# Changing a nanobody against an OmpH family protein

The target is an OmpH family outer membrane protein from Flavobacteriia: MKRIQRLLTVVAFMLAAAPAFAQLNVGYCNTDSIIVKMPEYQTAMAQLEALSAQYRQEIQDLRAEITSKIQNAQANRSTWTQLRLQKEAEEIQTMQNSLEAYQQEAQQDLMTQERALLEPVVEKLQDAVNSVGTENGYDYILDSSVSRGVVIFRKDSHDISQKVLAKLGLI

The starting nanobody, numbered sequentially along its chain, is: QVQLQESGGGLVQAGGSLRLSCAASGSISNIYRMGWYRQAPGKQREFVAISLSGKLYYAGSVKGRFTISRDNAKNTVYLQMNSLEPEDTAVYYCNVVVEAVPYWGQGTQVTVSA

This is the structural model for those sequences.
Amino acid sequence: MKRIQRLLTVVAFMLAAAPAFAQLNVGYCNTDSIIVKMPEYQTAMAQLEALSAQYRQEIQDLRAEITSKIQNAQANRSTWTQLRLQKEAEEIQTMQNSLEAYQQEAQQDLMTQERALLEPVVEKLQDAVNSVGTENGYDYILDSSVSRGVVIFRKDSHDISQKVLAKLGLI
Amino acid sequence: QVQLQESGGGLVQAGGSLRLSCAASGSISNIYRMGWYRQAPGKQREFVAISLSGKLYYAGSVKGRFTISRDNAKNTVYLQMNSLEPEDTAVYYCNVVVEAVPYWGQGTQVTVSA
């Protein structure tokens, strides 16, 4: 009787001491797939393309001007004095240096504008992800976009991308 | 939205000077890209002068004769044009870029007579 009661007490204590399994509720979404569907992203990209096209045309015009000056100097090699040819070569070099500087400034401006235009879009996406997370009791939401390289394996049932799209009003 | 209003165009004799003005409808103090462009009859629009991040760039045909500047208190962009030549005859356009959006004026006619 005492052995059976001690065994039942130990078994009951072992059952009562079973660890409580806390489950993390983890979701994922492909932010790269979502952001390109946002109208704000599409507008930002169209604005950046228009500015980029303007820079490309200006750079093309500067190059054409330099080429024309070189060709004109070559055509007048036997007609112009050495002093004039030297002055023309110096001017061409100055134009080439200015073009290089302009190309660098244009590229830097496009990077700056892209960052500035996309910052509010990324913030809106983050806010939507945060809302989905809190409303559905997620502990973590992972970015499953290939560019992140963080999520190598996932269950389809943990994809919250449709909930984020719905929160953004895109479905 | 920025509206641009150009003024200061007209008829001038070769060797003369003009100052073009471009009044903006809002503050230009944070604008780091602005410029002047021109289009002669039968030609494509070409840049004349550009200010980008405080650095100045000019078309070779106008360098040393034209100067771009601005007055932030007046929200105005300027193009000072000296030693004008008949080849400078064109419609001149002001451009600013605000938050990656280019805004254009309607243009002002400059005519340089021989």
């Amino acid at each position: 009787m005492k052995r059976i009661q001690r065994l039942l007490t130990v078994v009951a204590f072992m059952l009562a001491a079973a660890p409580a399994f806390a489950q993390l509720n983890v979701g994922y979404c492909n932010t790269d797939s979502i952001i390109v569907k946002m109208p704000e992203y599409q507008t930002a990209m169209a604005q950046l393309e228009a500015l980029s096209a303007q820079y490309r045309q200006e750079i093309q015009d500067l190059r054409a001007e330099i080429t024309s000056k070189i060709q004109n100097a070559q055509a007048n090699r036997s007609t112009w004095t050495q002093l004039r040819l030297q002055k023309e070569a110096e001017e061409i070099q100055t134009m080439q240096n200015s073009l290089e500087a302009y190309q660098q400034e244009a590229q830097q401006d496009l990077m700056t504008q892209e960052r500035a235009l996309l910052e509010p879009v990324v913030e809106k996406l983050q806010d939507a992800v945060n809302s989905v997370g809190t409303e559905n009791g997620y502990d973590y939401i992972l970015d499953s976009s290939v560019s992140r390289g963080v999520v190598i394996f996932r269950k389809d049932s943990h994809d919250i991308s449709q909930k984020v799209l719905a929160k953004l009003g895109l479905i | 939205q920025v509206q641009l209003q150009e003024s200061g165009g007209g008829l001038v004799q070769a060797g003369g000077s003009l100052r073009l003005s471009c009044a903006a409808s809002g503050s230009i103090s944070n604008i780091y890209r602005m410029g002047w462009y021109r289009q002669a009859p039968g030609k494509q629009r070409e840049f004349v002068a550009i200010s980008l991040s405080g650095k100045l760039y000019y078309a070779g045909s106008v360098k040393g004769r034209f100067t771009i500047s601005r007055d932030n208190a007046k929200n105005t962009v300027y193009l000072q044009m000296n030693s004008l030549e008949p080849e400078d005859t064109a419609v001149y356009y002001c451009n600013v870029v605000v938050e990656a959006v280019p805004y254009w004026g309607q243009g002002t006619q400059v005519t340089v007579s021989a």

All structures and effects on binding described here are computed rather than measured.

## 1. R33L and A100Y

The binder's Arg33, in CDR1, forms a salt bridge with target Glu58 and hydrogen-bonds to and rests against Tyr55. Its Ala100, in CDR3, touches target Gln113 and Leu117, with a backbone hydrogen bond to Gln113. Is this pair positive, negative or null for affinity?

Result: Strongly negative, the prediction says. No reliable pose emerges. Leucine cannot form the salt bridge and tyrosine may crowd its site, so either could be responsible.

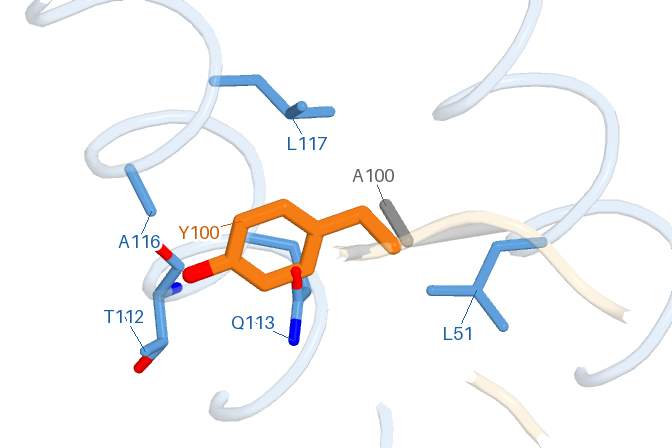
A100Y laid onto the baseline pose near target Gln113 and Leu117, with the old side chain gray, the new orange and target residues blue. Dashes in these pictures mark polar contacts in a single prediction; the text follows the consensus of the predictions, so the two can differ.

## 2. Y57Q

The binder's Tyr57, in CDR2, lies against target Ala101 and Tyr102. Is glutamine here deleterious?

Result: Yes, severely so in the model, which finds no convincing pose. A flexible amide probably cannot replace a flat ring on this largely nonpolar patch.

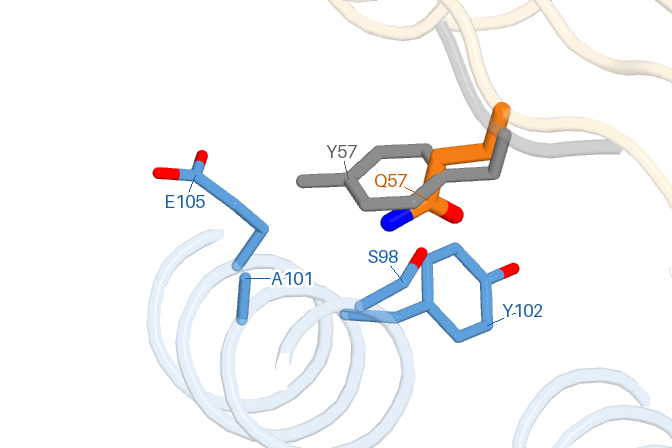
Y57Q laid onto the baseline pose near target Ala101 and Tyr102.

## 3. L52T and A59L

In CDR2, Leu52 nestles among target Tyr55, Tyr102, Glu105 and Asp109, while Ala59 grazes Glu65. Suppose both changes are introduced. What happens?

Result: Binding is predicted to weaken, and the pose becomes uncertain. Threonine may underfill the space between the tyrosines, though the added bulk at 59 could also matter.

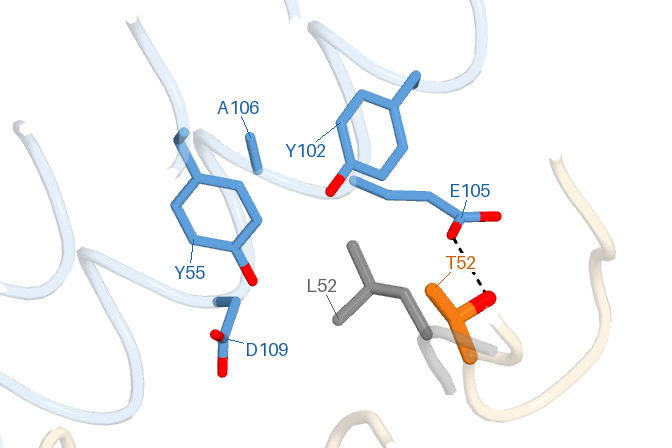
L52T beside target Tyr55, Tyr102, Glu105 and Asp109.

## 4. R33T and L52S

The binder's Arg33 pairs with target Glu58, and both it and Leu52 touch target Tyr55. Should these changes go into affinity maturation?

Result: No; predicted binding falls sharply, with no dependable pose. Two short side chains likely leave Tyr55 poorly covered and Glu58 without its charged partner.

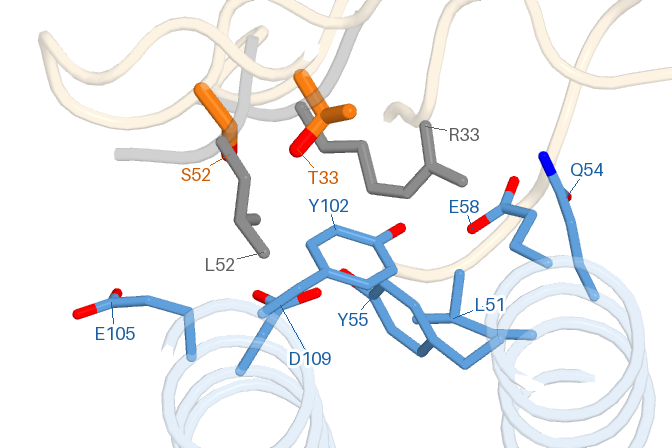
R33T and L52S laid onto the baseline pose near target Tyr55, Glu58 and Tyr102.

## 5. R33Q and V101I

Glutamine keeps the binder's position 33 polar but removes the charge facing target Glu58. Val101, in CDR3, touches target Gln47 and gains one carbon. How does the pair rate?

Result: Strongly negative for predicted affinity, and the binder cannot be placed reliably. Hydrogen bonding alone may not suffice at 33, although the isoleucine's share is unknown.

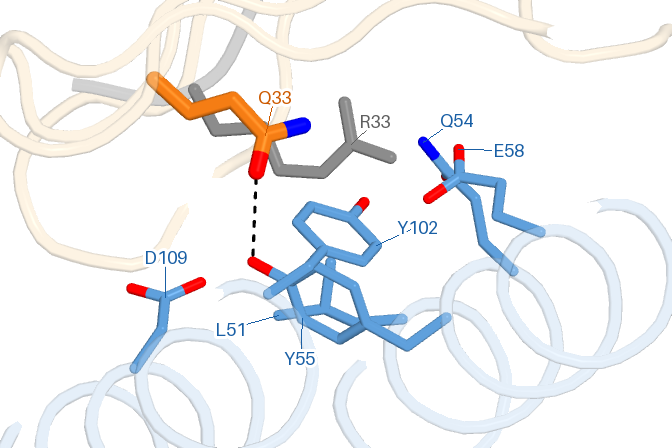
R33Q beside target Tyr55 and Glu58.

## 6. R33I

Here only the binder's Arg33 changes, the partner of target Tyr55 and Glu58. Is isoleucine deleterious?

Result: Yes, the computed loss is large, with no trustworthy pose. This isolates position 33 and suggests that hydrophobic bulk cannot stand in for arginine's reach and charge.

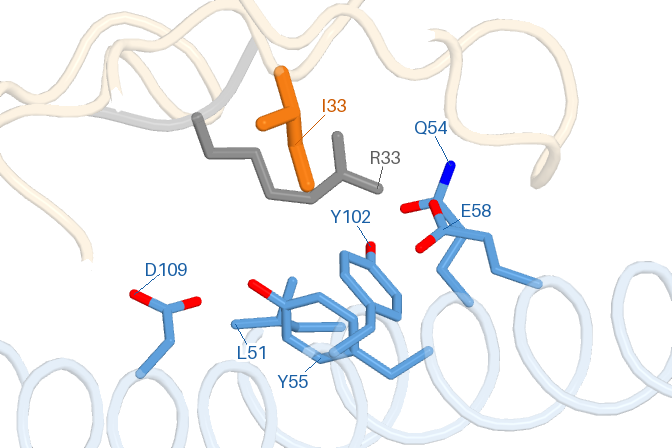
R33I beside target Tyr55 and Glu58.

## 7. R33T and S53P

The binder's Arg33 bridges to target Glu58, while Ser53, in CDR2, only brushes Glu105. What happens with threonine and proline in their places?

Result: Binding is expected to weaken greatly, and no pose is convincing. The missing arginine could be explanation enough, but proline may also distort the loop.

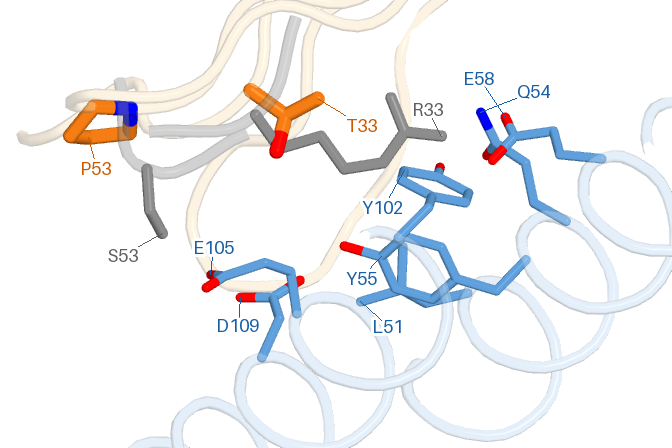
R33T and S53P laid onto the baseline pose near target Tyr55, Glu58 and Glu105.

## 8. S53K and A100Y

The binder's Ser53 sits at the edge of target Glu105, and Ala100 lies against Gln113 and Leu117. Should lysine and tyrosine be adopted?

Result: No; they appear to undermine predicted binding, and the pose is unresolved. Lysine could in principle suit the nearby glutamate, so the large ring at 100 is a suspect, though neither is tested alone.

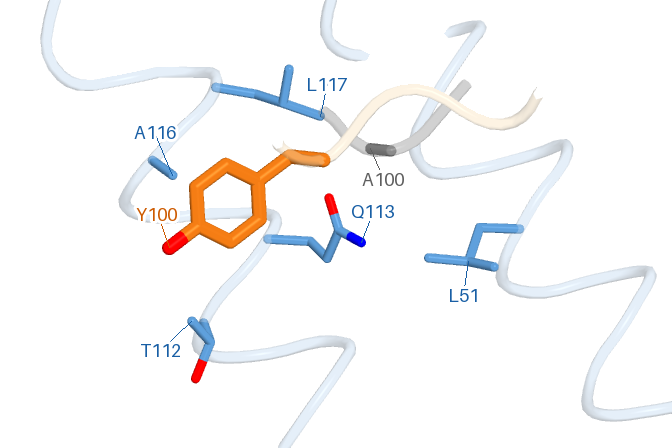
A100Y beside target Gln113, Ala116 and Leu117.

## 9. Y57F and E99K

The binder's Tyr57 covers target Ala101 and Tyr102. Glu99, in CDR3, makes only glancing contact with target Gln47, Gln113 and Leu117. Positive, negative or null?

Result: Positive, by prediction, and this variant becomes the baseline. Phe57 keeps both contacts and also reaches target Glu105, so the hydroxyl seems dispensable. Lys99 remains peripheral. Its charge might suit this acidic face, but the two effects cannot be separated.

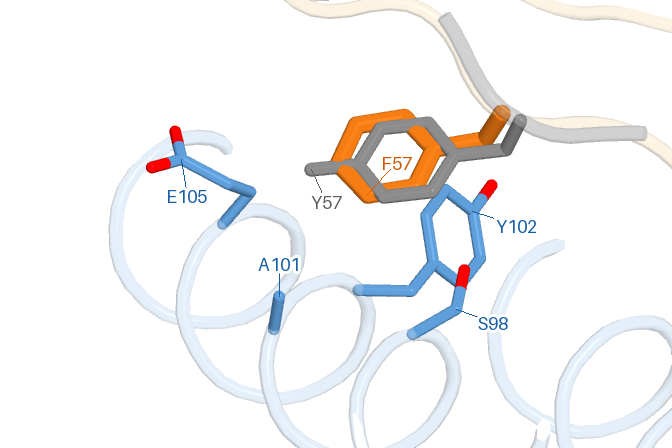
Y57F beside target Ala101, Tyr102 and Glu105.

## 10. Y32N and P102Q

In the new baseline, CDR1's Tyr32 only skims target Asp109, Thr112 and Gln113, and CDR3's Pro102 has no lasting contact. Are these changes deleterious?

Result: No, they are predicted to be advantageous, and both carry forward. Asn32 hydrogen-bonds to target Asp109. The binder's Gln102 rests against and hydrogen-bonds to target Gln54, which loses its bond with binder Asn95. Arg33 also gains a hydrogen bond to target Tyr102. Two underused positions now have polar partners, which may explain the joint gain.

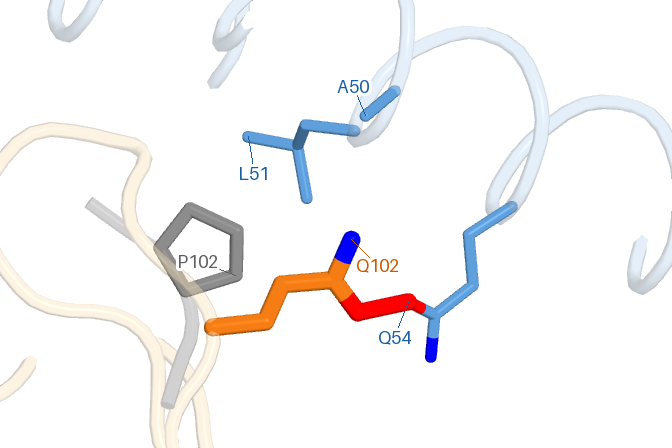
P102Q beside target Ala50, Leu51 and Gln54.

## 11. K55N and F57K

In CDR2, Lys55 lies along target Glu105 and forms a salt bridge with it, while Phe57 covers Ala101 and Tyr102. Suppose both are replaced. What follows?

Result: Modelled binding weakens greatly, leaving no credible pose. A lysine at 57 apparently cannot make up for losing both the salt bridge and the ring.

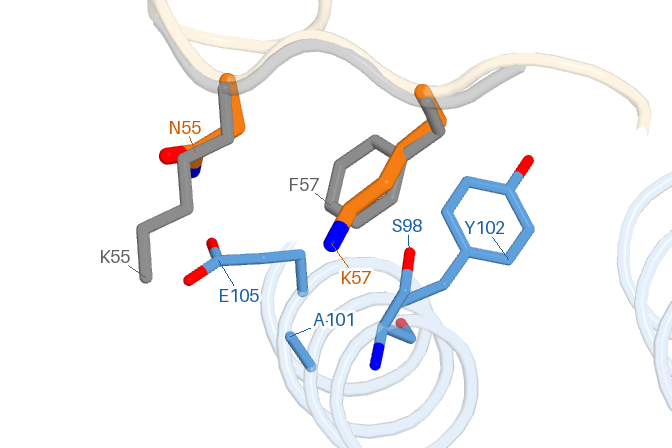
F57K and K55N laid onto the baseline pose near target Ala101, Tyr102 and Glu105.

## 12. F57M

Methionine keeps the binder's position 57 hydrophobic where phenylalanine meets target Ala101 and Tyr102. Should it go into maturation?

Result: No; predicted binding drops steeply. Met57 still touches target Tyr102 but trades Ala101 for Leu62 and Ser98. Taken with glutamine and lysine, this suggests that the site needs an aromatic ring's shape.

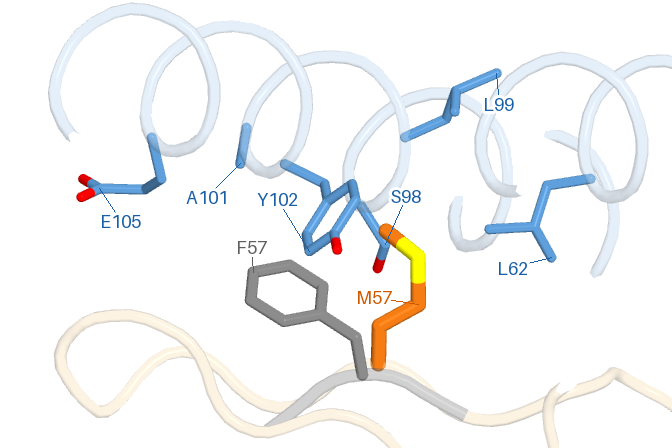
F57M beside target Leu62, Ser98, Ala101 and Tyr102.

## 13. A100G

The binder's Ala100 now touches target Gln47, Leu48 and Leu117, and its backbone hydrogen-bonds to Gln113. How does removing its methyl group rate?

Result: Positive in the prediction, giving a new baseline. Gly100 keeps only the backbone bond. Elsewhere, binder Tyr37 settles against target Gln54, Val97 against Gln113, and Gln102 against Leu51, giving up its hydrogen bond to Gln54. Glycine's small size and flexibility may let neighboring residues seat better.

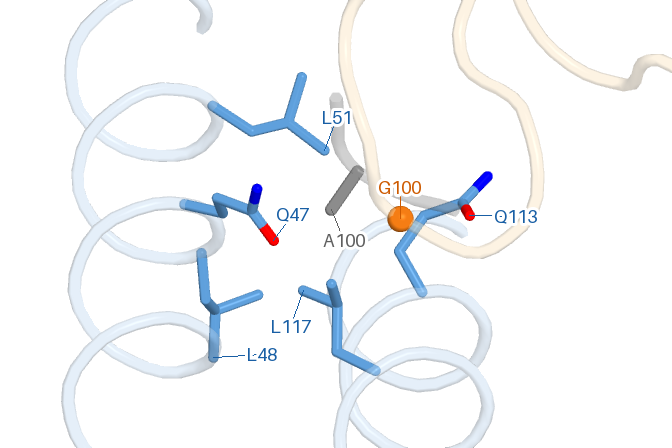
A100G beside target Gln47, Leu48, Gln113 and Leu117.

## 14. V97T and G100Q

In CDR3, Val97 contacts target Leu51 and Gln113, and Gly100 holds Gln113 through its backbone. Is this pair deleterious?

Result: Yes, and the predicted loss is large. Thr97 has no persistent contact, while Gln100 hydrogen-bonds to target Gln113 and touches Ala116 and Leu117. Binder Gln102 regains its bond to target Gln54. However, the hydrogen bonds from binder Arg33 to target Tyr102 and from Ser53 to Glu105 vanish, as does Tyr37's packing on Gln54. Polarity at 97, bulk at 100, or both may unseat the binder.

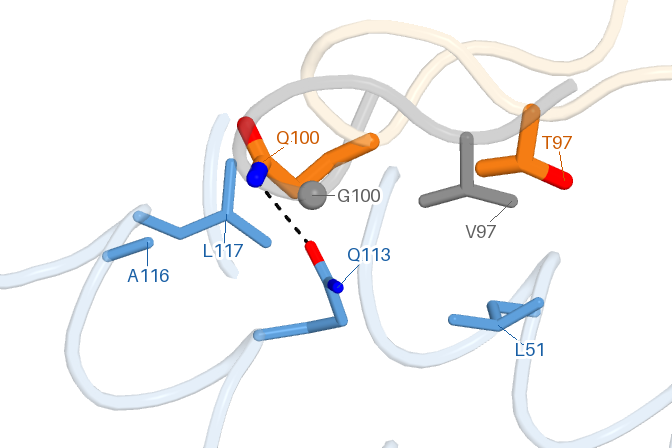
G100Q and V97T beside target Leu51, Gln113, Ala116 and Leu117.

## 15. R33A and K99R

The binder's Arg33 engages target Tyr55, Glu58 and Tyr102, whereas Lys99 hardly meets Gln113, Ala116 and Leu117. What happens if both change?

Result: Binding is expected to weaken greatly, and no reliable pose remains. The swap at 99 is conservative, so the lost Arg33 is the likelier cause.

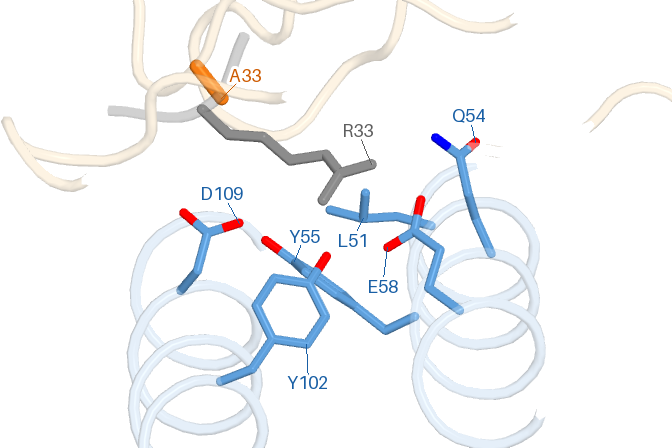
R33A laid onto the baseline pose near target Tyr55, Glu58 and Tyr102.

## 16. G100V

The binder's Gly100 offers just a backbone hydrogen bond to target Gln113. Should valine take its place?

Result: No; computed binding suffers badly. Val100 touches target Gln47, Leu48, Leu51, Gln113 and Leu117, but loses the backbone bond. The packing that glycine brought at binder Tyr37, Val97 and Gln102 disappears, although Gln102 again bonds to target Gln54. A branched side chain probably props the loop out of position.

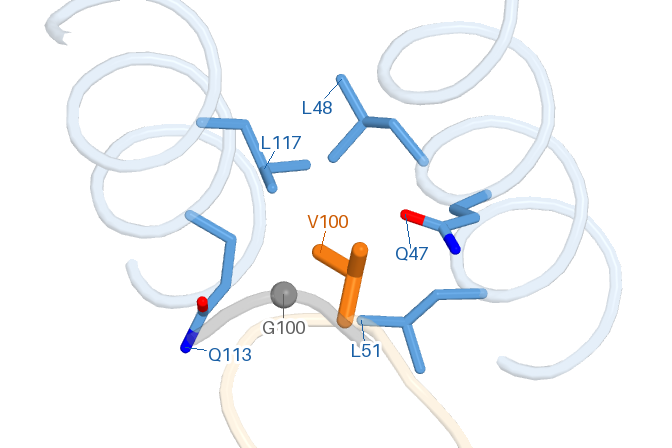
G100V beside target Gln47, Leu48, Leu51, Gln113 and Leu117.

## 17. L52M and Q102E

The binder's Leu52 sits among target Tyr55, Tyr102, Glu105 and Asp109, and its Gln102 leans on target Leu51. Is the pair positive, negative or null?

Result: Negative, according to the prediction. Both keep their partners, and Glu102 adds a hydrogen bond to target Gln54. Binder Arg33 shifts its hydrogen bond from target Tyr102 to Tyr55, and Tyr37 gains packing on Glu58. These contacts do not clearly explain the decline.

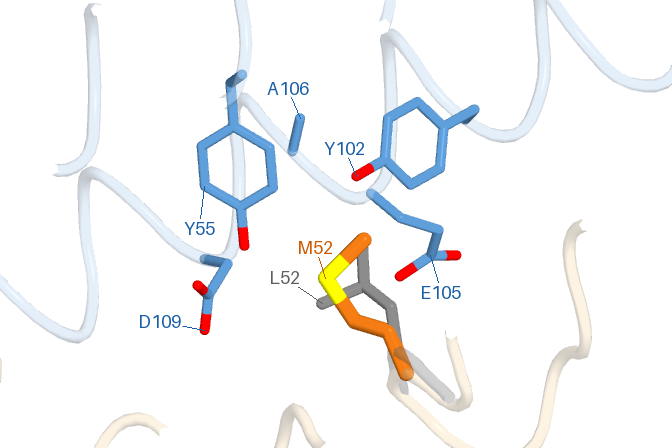
L52M beside target Tyr55, Tyr102, Glu105 and Asp109.

## What the target wants

The best design is variant 13, carrying Y32N, Y57F, E99K, A100G and P102Q. Its modelled interface is confident, and it is predicted to bind far better than the start.

Its sequence is: QVQLQESGGGLVQAGGSLRLSCAASGSISNINRMGWYRQAPGKQREFVAISLSGKLFYAGSVKGRFTISRDNAKNTVYLQMNSLEPEDTAVYYCNVVVKGVQYWGQGTQVTVSA

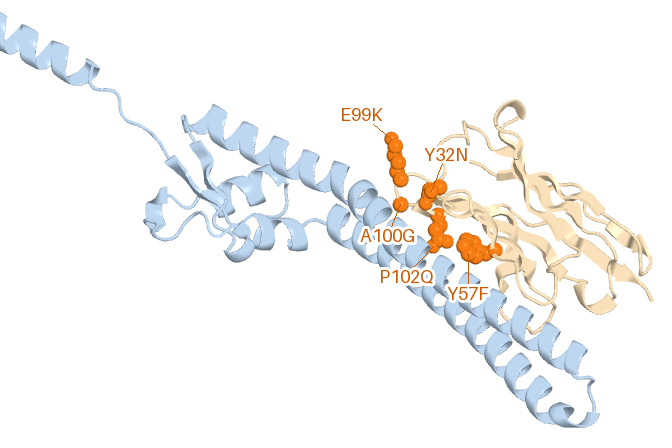
The final complex, with the target pale blue, the binder pale orange and side chains that differ from the start as orange spheres.

On this helical, acidic face, the predictions favor arginine at binder position 33, meeting target Glu58, Tyr55 and Tyr102. They favor an aromatic ring at 57 over target Ala101 and Tyr102, and glycine at 100, with its backbone bonded to Gln113.

With less certainty, since these change only in pairs, they favor binder Leu52 between the target's tyrosines, Lys55 against Glu105, and nonpolar Val97 against Leu51. The neutral amides Asn32 and Gln102 appear to suit the edges. The binder's Tyr37, Phe47, Ile50, Gly60 and Trp104 also support the interface but are never varied.

The predictions argue against replacing Arg33, removing the ring at 57, or adding bulk at 100. Extra contacts at one residue are a poor guide when they cost its neighbors theirs.